The target was a cell division protein from Synergistales, possibly a single domain of it: MKNPGSDHRAIVLGEQIFVDLWALLGFEGVVCEDPSSVGEILKTLLDGSVSLVVVEEGWFEKVPEFVRNRLSKMQKPVWVAFPGLKSSLG

The starting binder was a nanobody (VHH), numbered sequentially along its chain: QVQLQESGGGLVQAGGSLRLSCAASGNIFRGFDLGWYRQAPGKEREFVASISDGGSTNYADSVKGRFTISRDNAKNTVYLQMNSLKPEDTAVYYCAVILDPREIYDDDNLYWGQGTQVTVSS

Backbone model:
Amino acid sequence: MKNPGSDHRAIVLGEQIFVDLWALLGFEGVVCEDPSSVGEILKTLLDGSVSLVVVEEGWFEKVPEFVRNRLSKMQKPVWVAFPGLKSSLG
Amino acid sequence: QVQLQESGGGLVQAGGSLRLSCAASGNIFRGFDLGWYRQAPGKEREFVASISDGGSTNYADSVKGRFTISRDNAKNTVYLQMNSLKPEDTAVYYCAVILDPREIYDDDNLYWGQGTQVTVSS
């Protein structure tokens, strides 16, 4: 059982550049360059300590569909997709 | 678009052995826990065994000591070695990807294979 404060972590997940951008705003990040490899880091996000995961929209669309569908329904952590740097410039 | 393909089922006499295999695509195999579930006619699906990406295993009490789950990450394949089979082991056996190992019975947390029939005669 984690401390109550550890149950509220917010994590930014994605390519290094996306993680670095959000790190400038003080957010903790986890780098996963290849969305098809998300299974390799997923358990570290599901231990009960994380309440929010922020992902780049384009990266998240490339996560395998059945994984993405499950993550989108999840209540802890809640998954939110934001436009990335490339989408914002294009 | 089959991403999990079970094989190795069949008819076997009580006391015999079978080895089930489940081949998966790499994008639903690497990093995930994999499991075997079974469903007999008219009964609810039940957990049989699981194996983590690091090789840690878990077994239902009803199969412990008789069944062994293993995985070959290079081949994206999980196996179920079933020994000392009993007629009550008769069921359709399903391979599954387990997205959240905390919720092994939540259908939204499992990605199912097509199933393979195992029939154990007395």

All structures and outcomes here were computed rather than measured, with each swap judged by how well the predicted interface scored.

The first variant put proline in place of the binder's Arg102, in CDR3, and ranked worse. The arginine had rested against target Leu46 and hydrogen-bonded to its backbone. Proline cannot donate that bond and restricts the loop's shape, which may explain why no reliable binding arrangement emerged.

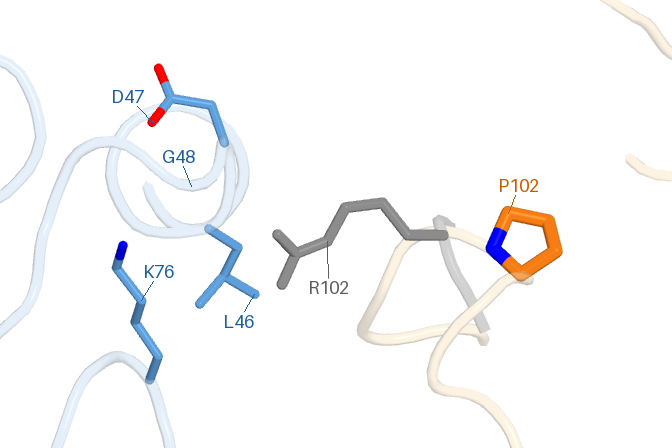
Proline in place of Arg102 near target Leu46 and Lys76, with the old side chain gray, the new one orange and target residues blue. Only one of the repeated predictions is pictured each time, with dashes for its possible hydrogen bonds; the text counts only contacts that most of the models share.

Leucine in place of the binder's Asp108, also in CDR3, left the ranking about level. The salt bridge to target Lys73 was lost, but the leucine made a backbone hydrogen bond to target Arg70, and binder Arg102 gained a bond to the backbone of target Lys76. These changes may have offset one another.

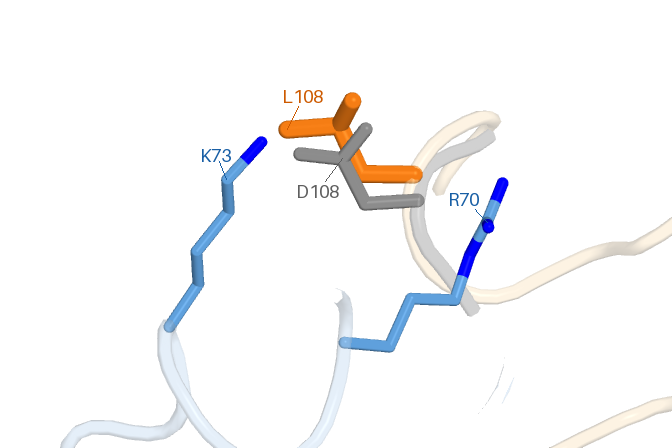
Leucine in place of Asp108, with target Arg70 and Lys73.

In CDR1, methionine in place of the binder's Phe32 was predicted to be harmless, with no real gain. The ring had covered target Gly39 and Val67, while methionine kept only Gly39. Binder Ile28 took over Val67 and formed a backbone hydrogen bond with target Ser36, though binder Asn27 and Val97 lost their packing. The flexible hydrophobic replacement seemed to redistribute contacts, and the starting design remained the parent.

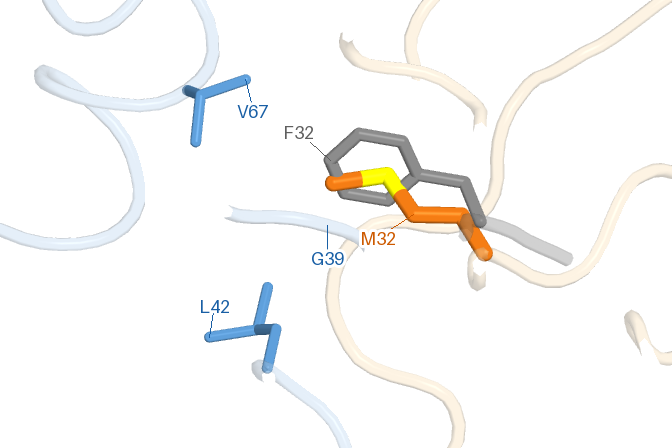
Methionine in place of Phe32, with target Gly39, Leu42 and Val67.

Tryptophan in place of the binder's Asp53, in CDR2, ranked better. It gave up a salt bridge to target Lys43 and made no lasting contact itself, so the benefit was probably indirect. In CDR3, binder Asp100 gained a salt bridge to target Arg70, Pro101 settled against target Lys43, and Arg102 bonded to the backbone of target Lys76. Binder Asn27 left target Pro64. This variant became the parent.

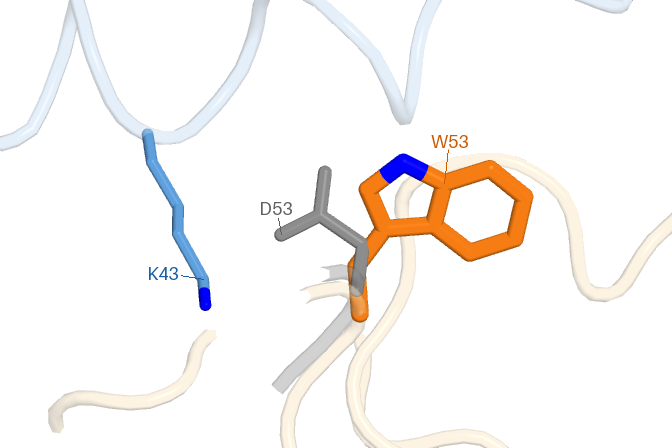
Tryptophan in place of Asp53, with target Lys43.

On that parent, aspartate in place of the binder's Arg102 was predicted to weaken binding. Arginine's long side chain had lain against target Leu46 while donating a hydrogen bond to the backbone of target Lys76. The short, acidic aspartate did neither, and neighbouring binder Pro101 came away from target Lys43.

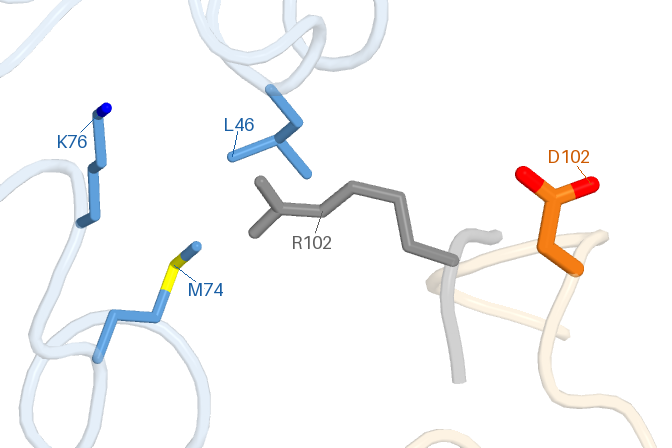
Aspartate in place of Arg102, with target Leu46, Met74 and Lys76.

Aspartate in place of the binder's Tyr105 made no appreciable difference to the ranking and was not kept. Neither residue touched the target consistently, which probably explains why this CDR3 position tolerated so different a side chain.

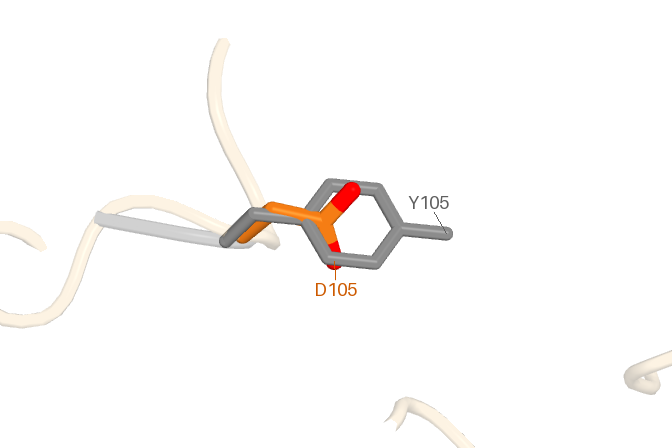
Aspartate in place of Tyr105, with no target residue close enough to be drawn.

Glutamine in place of the binder's Tyr111, at the end of CDR3, was a predicted loss. Like tyrosine, it lay against target Phe66, and binder framework residue Val2 joined it there. However, binder Asn109 lost a hydrogen bond to target Arg70. An aromatic ring likely suited Phe66 better than a polar amide and may also have steadied the loop.

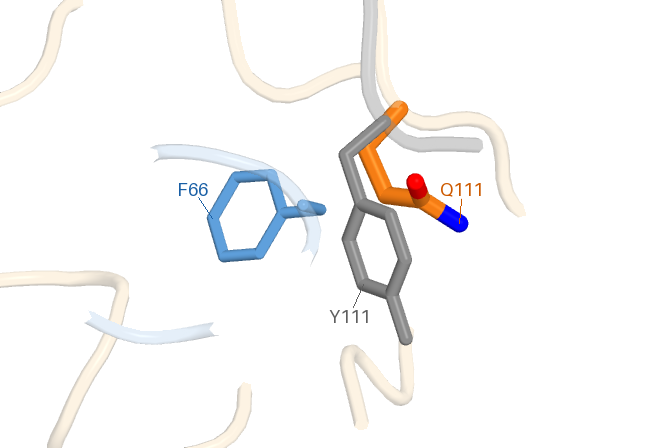
Glutamine in place of Tyr111, with target Phe66.

Proline in place of the binder's Arg102, now on the parent carrying Trp53, ranked far lower. The contacts with target Leu46 and Lys76 disappeared, binder Pro101 left target Lys43, and the nanobody shifted on the target. Besides removing arginine's interactions, the swap placed two prolines in a row, which may have distorted CDR3.

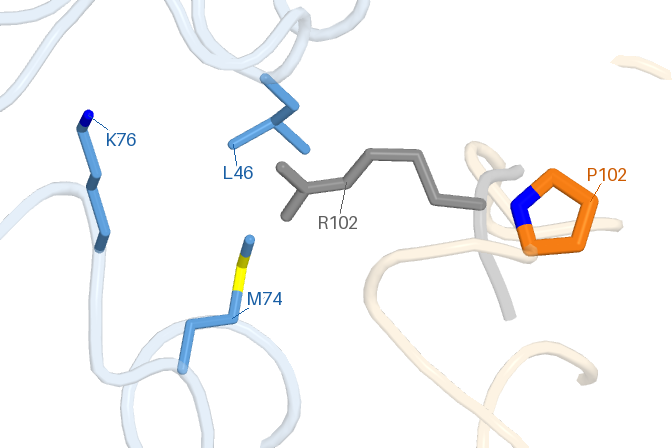
Proline in place of Arg102, with target Leu46, Met74 and Lys76.

Tryptophan in place of the binder's Gly31, in CDR1, was predicted to be harmful. Glycine had only grazed target Gly39 and Glu40, whereas tryptophan pressed against both and against target Ser37. But binder Arg30 lost its packing and its salt bridge with Glu40. The bulky ring apparently filled the space at the expense of a useful charge pair.

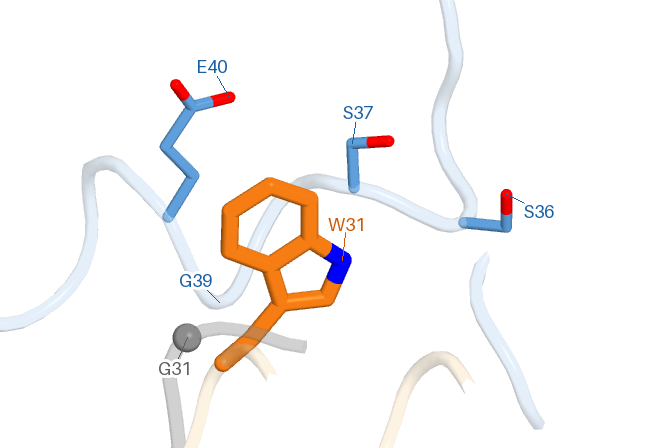
Tryptophan in place of Gly31, with target Ser36, Ser37, Gly39 and Glu40.

With isoleucine in place of the binder's Arg102, the design ranked worse. Although hydrophobic, isoleucine did not keep the contact with target Leu46, and its side chain could not bond to target Lys76. Binder Asp100 also lost its salt bridge to target Arg70. Taken with proline and aspartate, this suggested that the position needed arginine's combination of reach and hydrogen-bond donors.

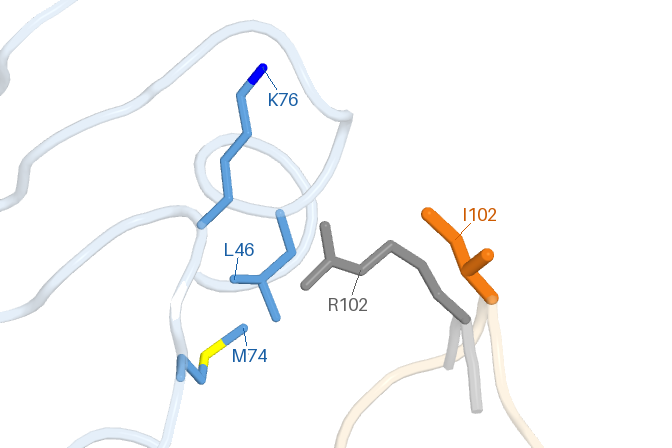
Isoleucine in place of Arg102, with target Leu46, Met74 and Lys76.

Glutamine in place of the binder's Gly31 was predicted to strengthen binding. It lay against target Ser37, Gly39 and Glu40, as tryptophan had, but also hydrogen-bonded to the backbone of target Ser36 and Gly39. Binder Arg30 lost its packing on Glu40 yet kept the salt bridge. A slender amide thus seemed to satisfy exposed backbone groups without breaking the neighbouring charge pair.

Elsewhere, binder Asn27 bonded to the backbone of target Ser36, binder Val2 replaced Val97 against target Phe66, and binder Asn109 lost its bond to target Arg70. The new parent carried both Gln31 and Trp53.

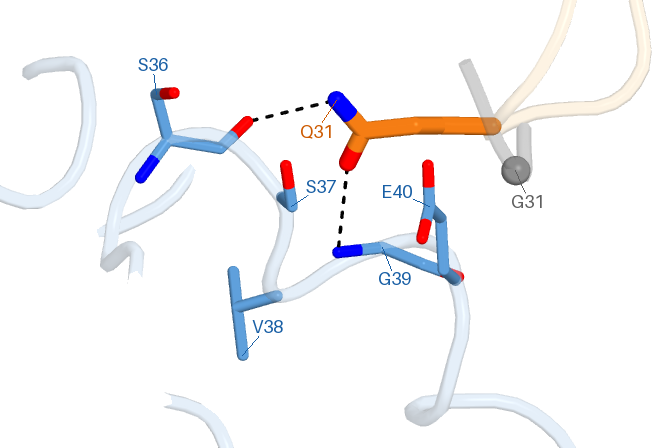
Glutamine in place of Gly31, with target Ser36, Ser37, Gly39 and Glu40.

Leucine in place of the binder's Asp107, in CDR3, ranked lower. Neither residue made a persistent target contact, so direct interactions did not explain the result. Binder Phe32, Val97 and Leu99 gained packing around target Phe66 and Val67, but binder Asp100 lost its salt bridge to target Arg70. The aspartate may have helped shape the loop or keep it acidic near that arginine.

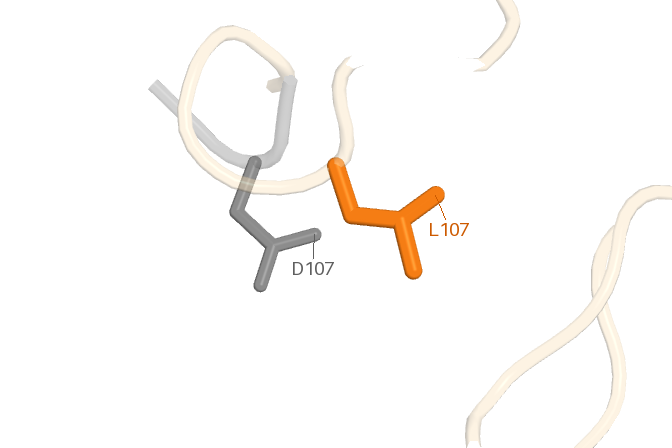
Leucine in place of Asp107, with no target residue close enough to be drawn.

Isoleucine in place of the binder's Leu99, in CDR3, brought a predicted gain. Both side chains sat against target Phe66 and Arg70, and the difference appeared further along the loop. Binder Asp106 and Asp108 formed salt bridges with Arg70, and binder Asn109 regained its hydrogen bond to it. Isoleucine branches closer to the backbone, which may have held CDR3 in a shape that gathered these polar groups around the arginine. The swap joined Gln31 and Trp53 in the parent.

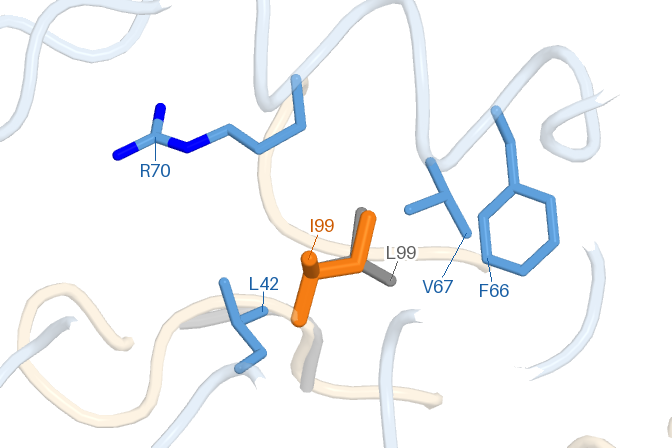
Isoleucine in place of Leu99, with target Leu42, Phe66, Val67 and Arg70.

Proline in place of the binder's Ile99 ranked far worse. Isoleucine had fitted against target Phe66 and Arg70, but the variant yielded no trustworthy arrangement of the complex. Proline has less reach and no backbone NH, so it may have disrupted both the packing and the loop.

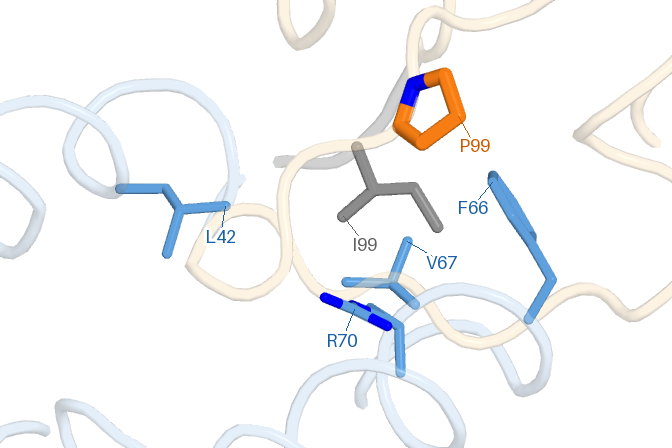
Proline in place of Ile99, laid onto the parent's pose, with target Phe66, Val67 and Arg70.

Aspartate in place of the binder's Asn109, in CDR3, was predicted to weaken binding. It stayed against target Arg70 and turned the hydrogen bond into a salt bridge, but binder Asp106 and Asp108 lost their own bridges to that residue. The added negative charge probably competed with them, where the neutral amide had been able to share the arginine.

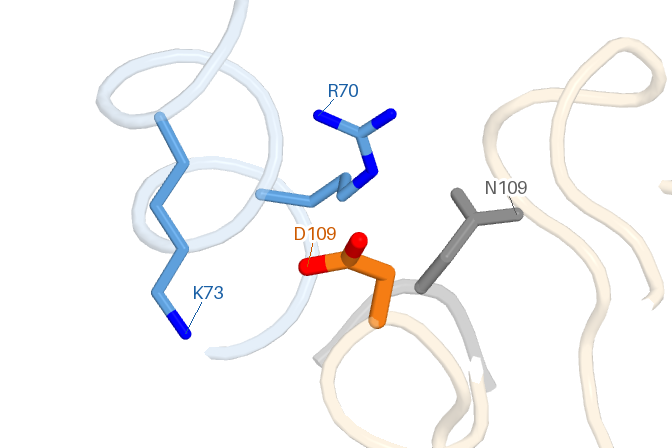
Aspartate in place of Asn109, with target Arg70 and Lys73.

Tyrosine in place of the binder's Ile99 was a large predicted loss. The complex could not be placed with confidence, so there were no dependable contacts to compare. The ring was plausibly too big for the space that leucine and isoleucine had occupied beside target Phe66 and Arg70.

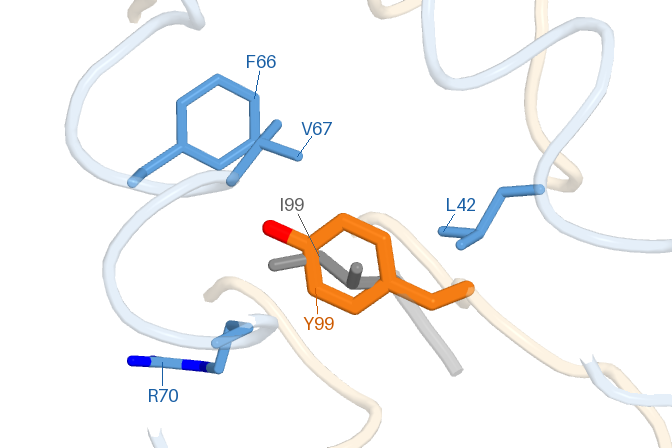
Tyrosine in place of Ile99, with target Leu42, Phe66, Val67 and Arg70.

The best design overall carried glutamine in place of Gly31, tryptophan in place of Asp53 and isoleucine in place of Leu99. It ranked far better than the start, with a confidently predicted interface. Its sequence was: QVQLQESGGGLVQAGGSLRLSCAASGNIFRQFDLGWYRQAPGKEREFVASISWGGSTNYADSVKGRFTISRDNAKNTVYLQMNSLKPEDTAVYYCAVIIDPREIYDDDNLYWGQGTQVTVSS

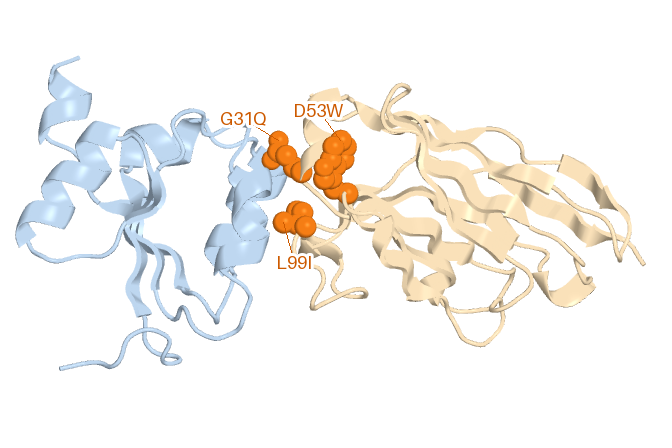
The final complex, with the target pale blue, the binder pale orange and the side chains that differ from the start as orange spheres.

The predictions favored a binder that covered target Phe66 with hydrophobic side chains and surrounded target Arg70 with polar ones. Binder Val2, Ile28, Ile99 and Tyr111 lay against Phe66, with a medium-sized aliphatic residue preferred at 99 and the aromatic ring preferred to glutamine at 111. Binder Asp100, Asp106 and Asp108 paired with Arg70, best accompanied by neutral Asn109. Arginine at binder position 102, spanning target Leu46 and the Lys76 backbone, outranked every replacement tried.

In CDR1, the predictions favored a slim hydrogen-bonding residue at 31 for the backbone around target Ser36 and Gly39, with binder Arg30 and Asp33 still paired to target Glu40 and Lys43. Tryptophan at binder position 53 appeared to help indirectly, while positions 32 and 105 each tolerated the swap tried. The changes to avoid in the binder were proline at 99 or 102, a large ring at 31 or 99, an extra acid at 109 and leucine at 107. Added contacts tended to rank lower when they cost an existing salt bridge to target Glu40 or Arg70.